# Substitutions in a nanobody directed at a DUF600 family protein

The nanobody covered a surface of a Lachnospiraceae DUF600 family protein formed by a largely hydrophobic helical face, an exposed strand beside an acidic loop, and a helix near the C terminus. All structures and binding effects described here were computed, and none was measured.

Target sequence: MDEILFQSIFDELQEGLPEVWKKIVFYASYTEDSYGMKYYVDLGDGEYRDCYSIGNVTNIQLMRLFMNIDKCIAHVRVNLEKEIRWNVMTMIVDSSGSFRTEFDYSDKNEDFISYEKEWKCFYLK

Starting nanobody sequence: QVQLVESGGGLVQAGGSLRLSCAASGLIFELASMGWFRQAPGKEREFVAAIDYSGRTKYADSVKGRFTISRDNSKNTQYLQMNSLKPEDTAVYYCAAALGIFTRYGSLYQYWGQGTQVTVSS

Residues are numbered sequentially along each chain, without an antibody numbering scheme, and belong to the nanobody unless marked as the target's. Each step modified the running best and was compared with it.

## 1. Asp52 to Ser and Ser54 to Asp

In CDR2, Asp52 lay against target Tyr35 and hydrogen-bonded to it, while Ser54 had no stable contact. Predicted affinity was much lower, and the pair was discarded. The variant could not be placed reliably. Shortening residue 52 or moving the negative charge may have disturbed the region near target Asp70.

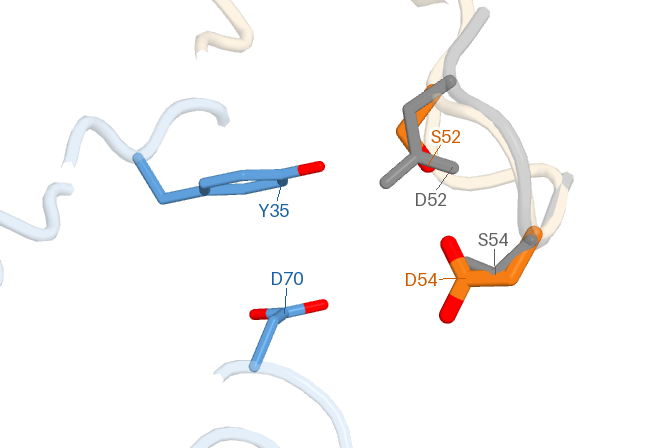
Asp52 to Ser and Ser54 to Asp near target Tyr35 and Asp70, with old side chains gray, new ones orange and target residues blue. Each close-up shows one of several predicted models, with close polar atoms joined by dashes; the text follows the consensus of the predictions, so the two can differ.

## 2. Thr103 to Ile and Tyr105 to Met

In CDR3, Thr103 grazed target Ser34, and Tyr105 rested on target Glu110, hydrogen-bonding to its backbone. The modelled interaction became far weaker, so neither was kept. No dependable binding mode emerged. Methionine lacks tyrosine's ring and hydroxyl, a possible cause that could not be separated from the change at 103.

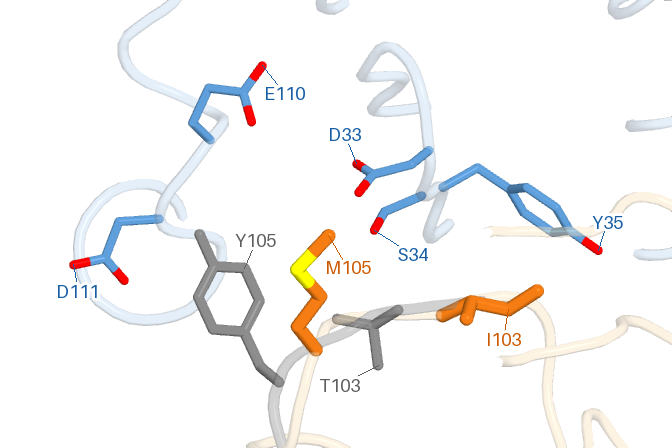
Thr103 to Ile and Tyr105 to Met overlaid on the earlier pose, near target Ser34, Tyr35 and Glu110.

## 3. Ile101 to Phe and Phe102 to Leu

CDR3 residue Ile101 touched target Phe112, while Phe102 lay against target Tyr35, joined to it by a backbone hydrogen bond. The pair was predicted to be very helpful and entered the running best.

Phe101 reached target Gly36 as well as Phe112, and Leu102 preserved its predecessor's contacts. Tyr105 gained target Ile113, although Asp52 and Arg56 lost their hydrogen bonds to target Tyr35. The ring at 101 may have filled the space over glycine better, but neither substitution was tested alone.

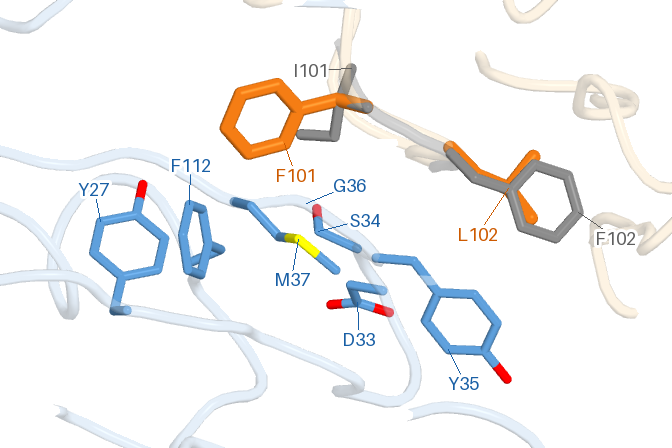
Ile101 to Phe and Phe102 to Leu beside target Tyr35, Gly36 and Phe112.

## 4. Tyr53 to Leu and Leu102 to Gln

Tyr53 in CDR2 covered target Met67 and Asp70 and hydrogen-bonded to the latter; Leu102 adjoined target Tyr35. Predicted affinity was markedly lower, and the running best stood. The variant's position was uncertain. Removing an aromatic contact while putting a polar amide against the target's tyrosine ring may have been too costly.

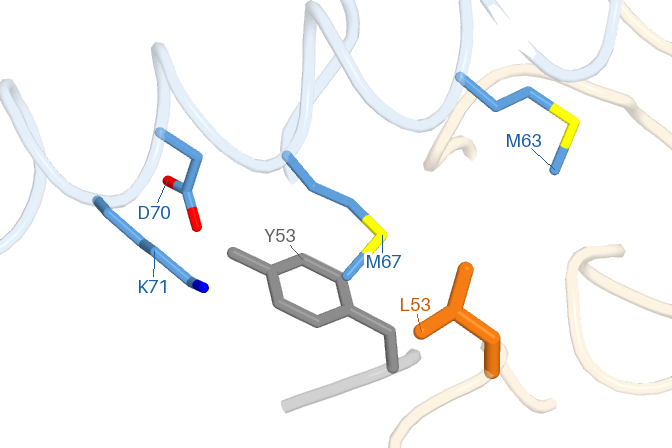
Tyr53 to Leu near target Met67, Asp70 and Lys71.

## 5. Glu30 to Gln

Glu30 in CDR1 had no persistent contact with the target. The modelled interaction grew stronger, and the substitution was retained.

Gln30 was equally detached. Elsewhere, Asp52 regained its hydrogen bond to target Tyr35, Leu99 met target Tyr52, and Lys58 traded several contacts for a salt bridge with target Asp33. Removing a negative charge may have eased repulsion from this acidic target.

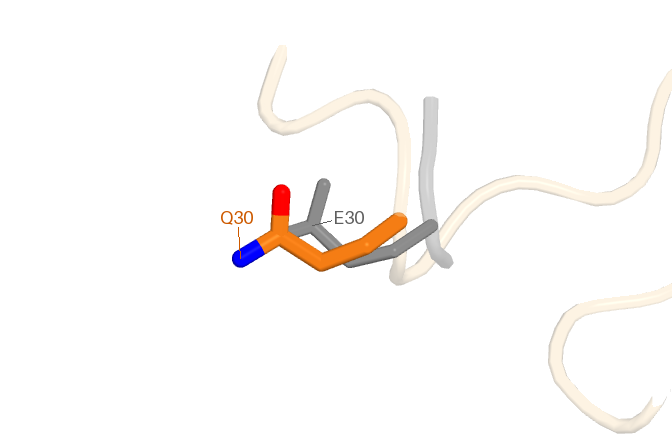
Glu30 to Gln, with no target residue near enough to be drawn.

## 6. Arg104 to Phe

At this stage, Arg104 in CDR3 donated a hydrogen bond to the backbone of target Glu110. The substitution was predicted to be harmless but brought no gain, and was not adopted. Phe104 found no lasting partner, and Tyr105 also lost its bond to that backbone. These interactions therefore appeared dispensable.

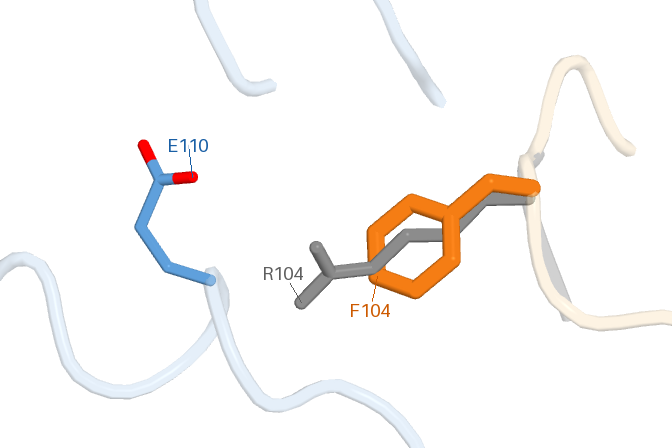
Arg104 to Phe near target Glu110.

## 7. Asp52 to Ser and Phe101 to Ile

Asp52 was hydrogen-bonded to target Tyr35, and Phe101 nestled among target Tyr27, Gly36 and Phe112. The combination was predicted to be very harmful and was dropped. No trustworthy complex was obtained. Isoleucine may have underfilled the aromatic site, but Ser52 had also featured in step 1, so either could have been responsible.

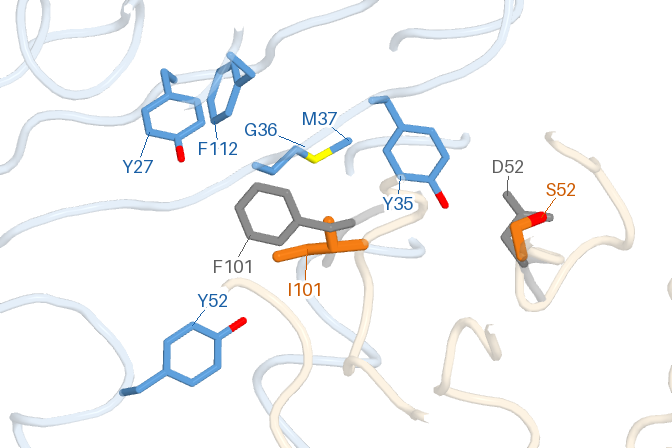
Asp52 to Ser and Phe101 to Ile overlaid on the earlier pose, near target Tyr27, Tyr35, Gly36 and Phe112.

## 8. Arg56 to Val and Gln110 to Met

Arg56 in CDR2 formed a salt bridge with target Asp70 and both leaned on and hydrogen-bonded to target Tyr35. Gln110 in CDR3 only brushed target Tyr52 and Asn59. The modelled interaction weakened sharply, and both were rejected.

Met110 settled against target Tyr52, but Val56 was out of contact. Loss of the long, positively charged side chain was the likelier cause, especially as Asp52 carried a negative charge nearby.

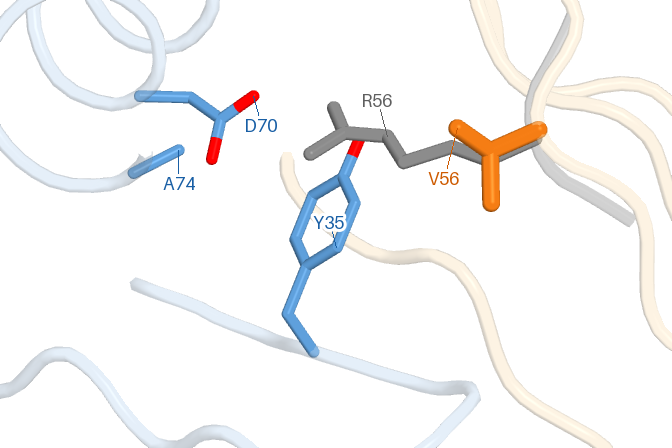
Arg56 to Val near target Tyr35, Asp70 and Ala74.

## 9. Gly26 to Leu and Leu99 to Gly

Gly26 in CDR1 had no regular partner. Leu99 in CDR3 contacted target Tyr52, Asn59 and Met63, with a backbone hydrogen bond to that tyrosine. Predicted affinity was higher, and both were carried forward.

Leu26 remained unengaged, and Gly99 kept only the hydrogen bond. Ala32 now met target Met63 and Gln110 bonded to target Tyr52, while the bonds to the target Glu110 backbone disappeared. Less bulk at 99 may have let neighbours settle closer, though a contribution from Leu26 was not excluded.

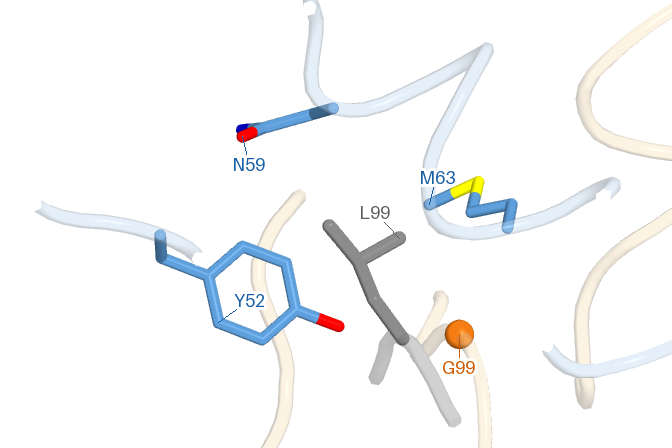
Leu99 to Gly near target Tyr52, Asn59 and Met63.

## 10. Tyr53 to Ile and Arg56 to Trp

Tyr53 spanned target Met67, Asp70 and Lys71, and Arg56 lay between target Tyr35 and Asp70. With much lower predicted affinity, this variant was set aside. It had no well-defined placement. Neither replacement could reproduce the hydrogen bond or salt bridge to target Asp70, which plausibly accounted for the loss.

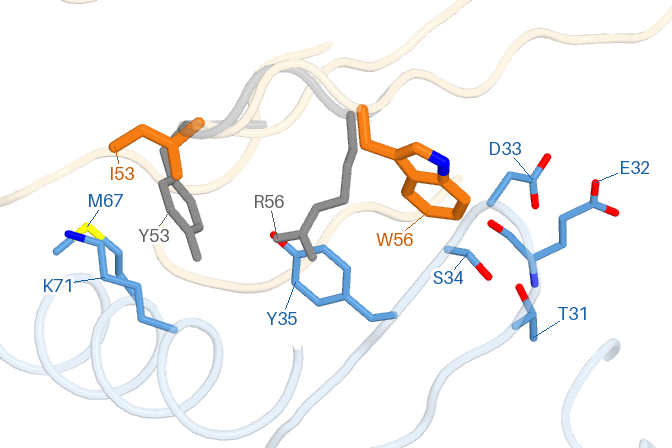
Tyr53 to Ile and Arg56 to Trp overlaid on the earlier pose, near target Tyr35, Met67 and Lys71.

## 11. Lys58 to Asn and Ala98 to Ile

Lys58 in CDR2 touched target Asp33 and Ser34, forming a salt bridge with the aspartate; Ala98 in CDR3 skimmed target Met63. The pair was predicted to be helpful and joined the running best.

Asn58 stayed against target Asp33 and hydrogen-bonded to its backbone, while Ile98 remained peripheral. A short amide may have suited this loop better than a flexible lysine, or Ile98 may have steadied CDR3; the contacts did not settle the question.

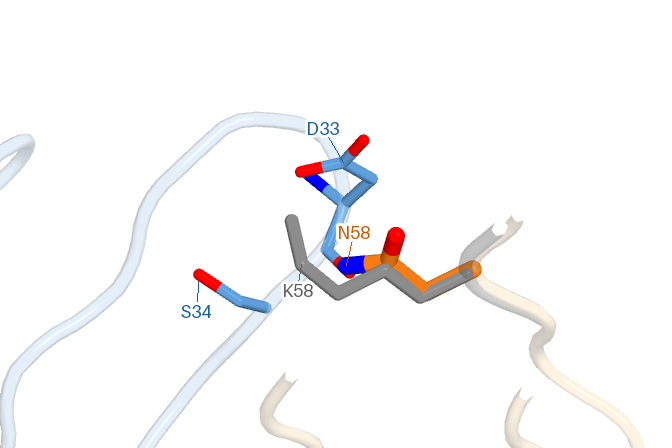
Lys58 to Asn beside target Asp33 and Ser34.

## 12. Tyr53 to Ala and Gly99 to Ser

Tyr53 still lay over target Met67, Asp70 and Lys71, and Gly99 lightly touched target Tyr52 and Met63. The modelled interaction was far weaker, leaving the running best unchanged. The variant could not be docked with certainty. Alanine removed the ring, and serine may have restricted a backbone shape available to glycine.

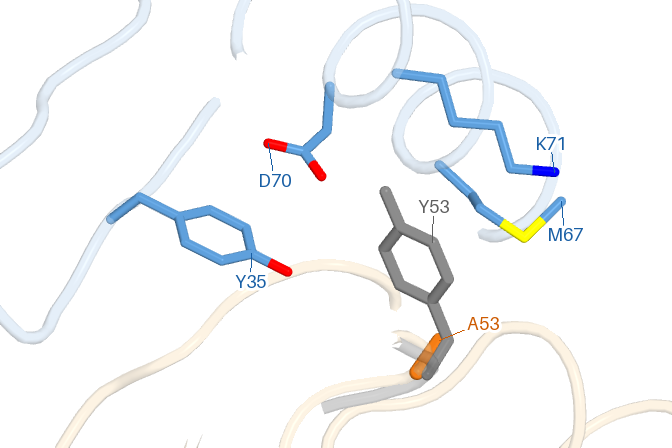
Tyr53 to Ala overlaid on the earlier pose, near target Met67, Asp70 and Lys71.

## 13. Gln30 to Leu and Tyr105 to Trp

Gln30 made glancing contact with target Met67, while Tyr105 rested on target Phe112 and Ile113 and hydrogen-bonded to the Phe112 backbone. These substitutions were predicted to be strongly harmful and were not kept. The binding geometry was unresolved. Tryptophan's bulk and missing hydroxyl offered one explanation, although Leu30 could have contributed.

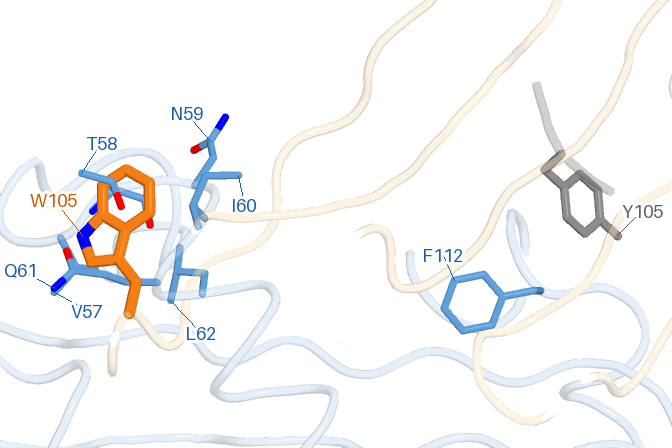
Tyr105 to Trp overlaid on the earlier pose, near target Asn59, Ile60 and Phe112.

## 14. Tyr53 to Gly and Leu108 to Tyr

Tyr53 retained its contacts with target Met67, Asp70 and Lys71, and Leu108 in CDR3 abutted target Phe112 and Ile113. Predicted affinity was essentially unchanged, and the running best was retained.

Gly53 lost contact, whereas Tyr108 kept leucine's partners and added a hydrogen bond to target Glu116. A gain there may have offset a loss at 53, or glycine may simply have been tolerated. Tyr53 was thus not indispensable in the model.

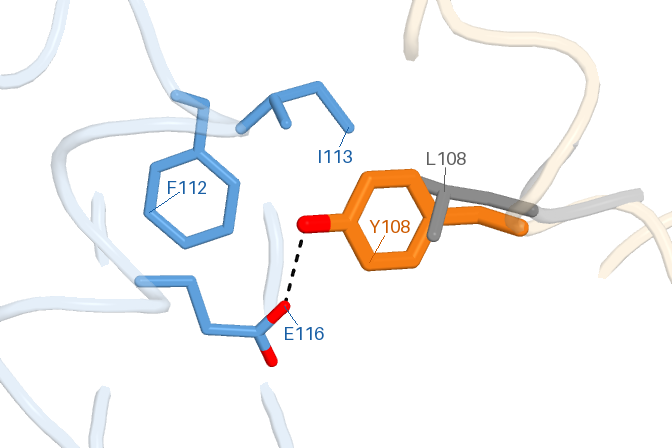
Leu108 to Tyr near target Phe112, Ile113 and Glu116.

## 15. Tyr53 to Phe and Leu102 to Val

Tyr53 donated a hydrogen bond to target Asp70, and Leu102 lay along target Ser34 and Tyr35. Predicted affinity was substantially lower, and the pair was rejected.

Phe53 kept the ring contacts without the hydrogen bond, and Val102 kept leucine's partners. Asp52 lost its bond to target Tyr35 and Leu108 left target Phe112, although Arg104 gained a salt bridge with target Asp33. The missing hydroxyl or valine's branching may have mattered, but these modest changes did not fully explain so large an effect.

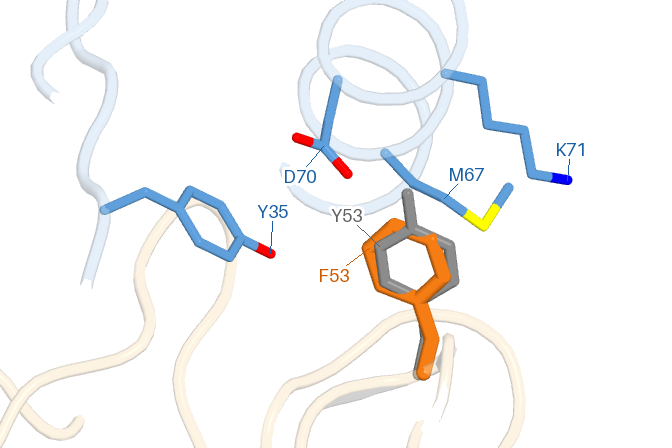
Tyr53 to Phe near target Tyr35, Met67, Asp70 and Lys71.

## Final design and the target's preferences

The overall best arose in step 11 and carried Leu26, Gln30, Asn58, Ile98, Gly99, Phe101 and Leu102. Its interface was modelled with confidence, and its predicted affinity was much higher than the starting design's.

Final nanobody sequence: QVQLVESGGGLVQAGGSLRLSCAASLLIFQLASMGWFRQAPGKEREFVAAIDYSGRTNYADSVKGRFTISRDNSKNTQYLQMNSLKPEDTAVYYCAAIGGFLTRYGSLYQYWGQGTQVTVSS

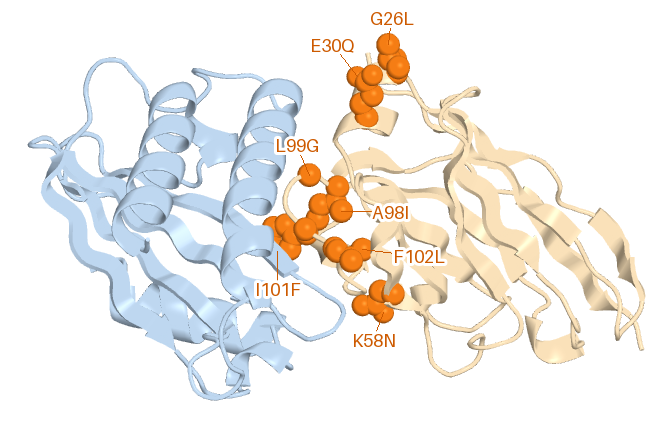
The final complex, with the target pale blue, the nanobody pale orange and side chains differing from the start as orange spheres.

The predictions favored a CDR3 whose backbone paired with target Tyr35 and Met37 through residues 102 and 100, with an aromatic ring at 101, leucine at 102 and glycine at 99. Tyr105 and a large hydrophobic residue at 108 covered target Phe112 and Ile113. Aliphatic residues at 27, 28, 31 and 32 matched target Ile60, Met63 and Met67. Around target Tyr35 and Asp70, the preferred arrangement was Asp52, Tyr53 and a positively charged Arg56, with neutral amides further out at 30 and 58.

The predictions disfavored a negative charge at 30 and variants carrying serine at 52, hydrophobic replacements at 56, glutamine or valine at 102, methionine or tryptophan at 105, or most replacements of Tyr53. Apart from position 30, these cautions rested on paired substitutions and remained tentative for any single residue.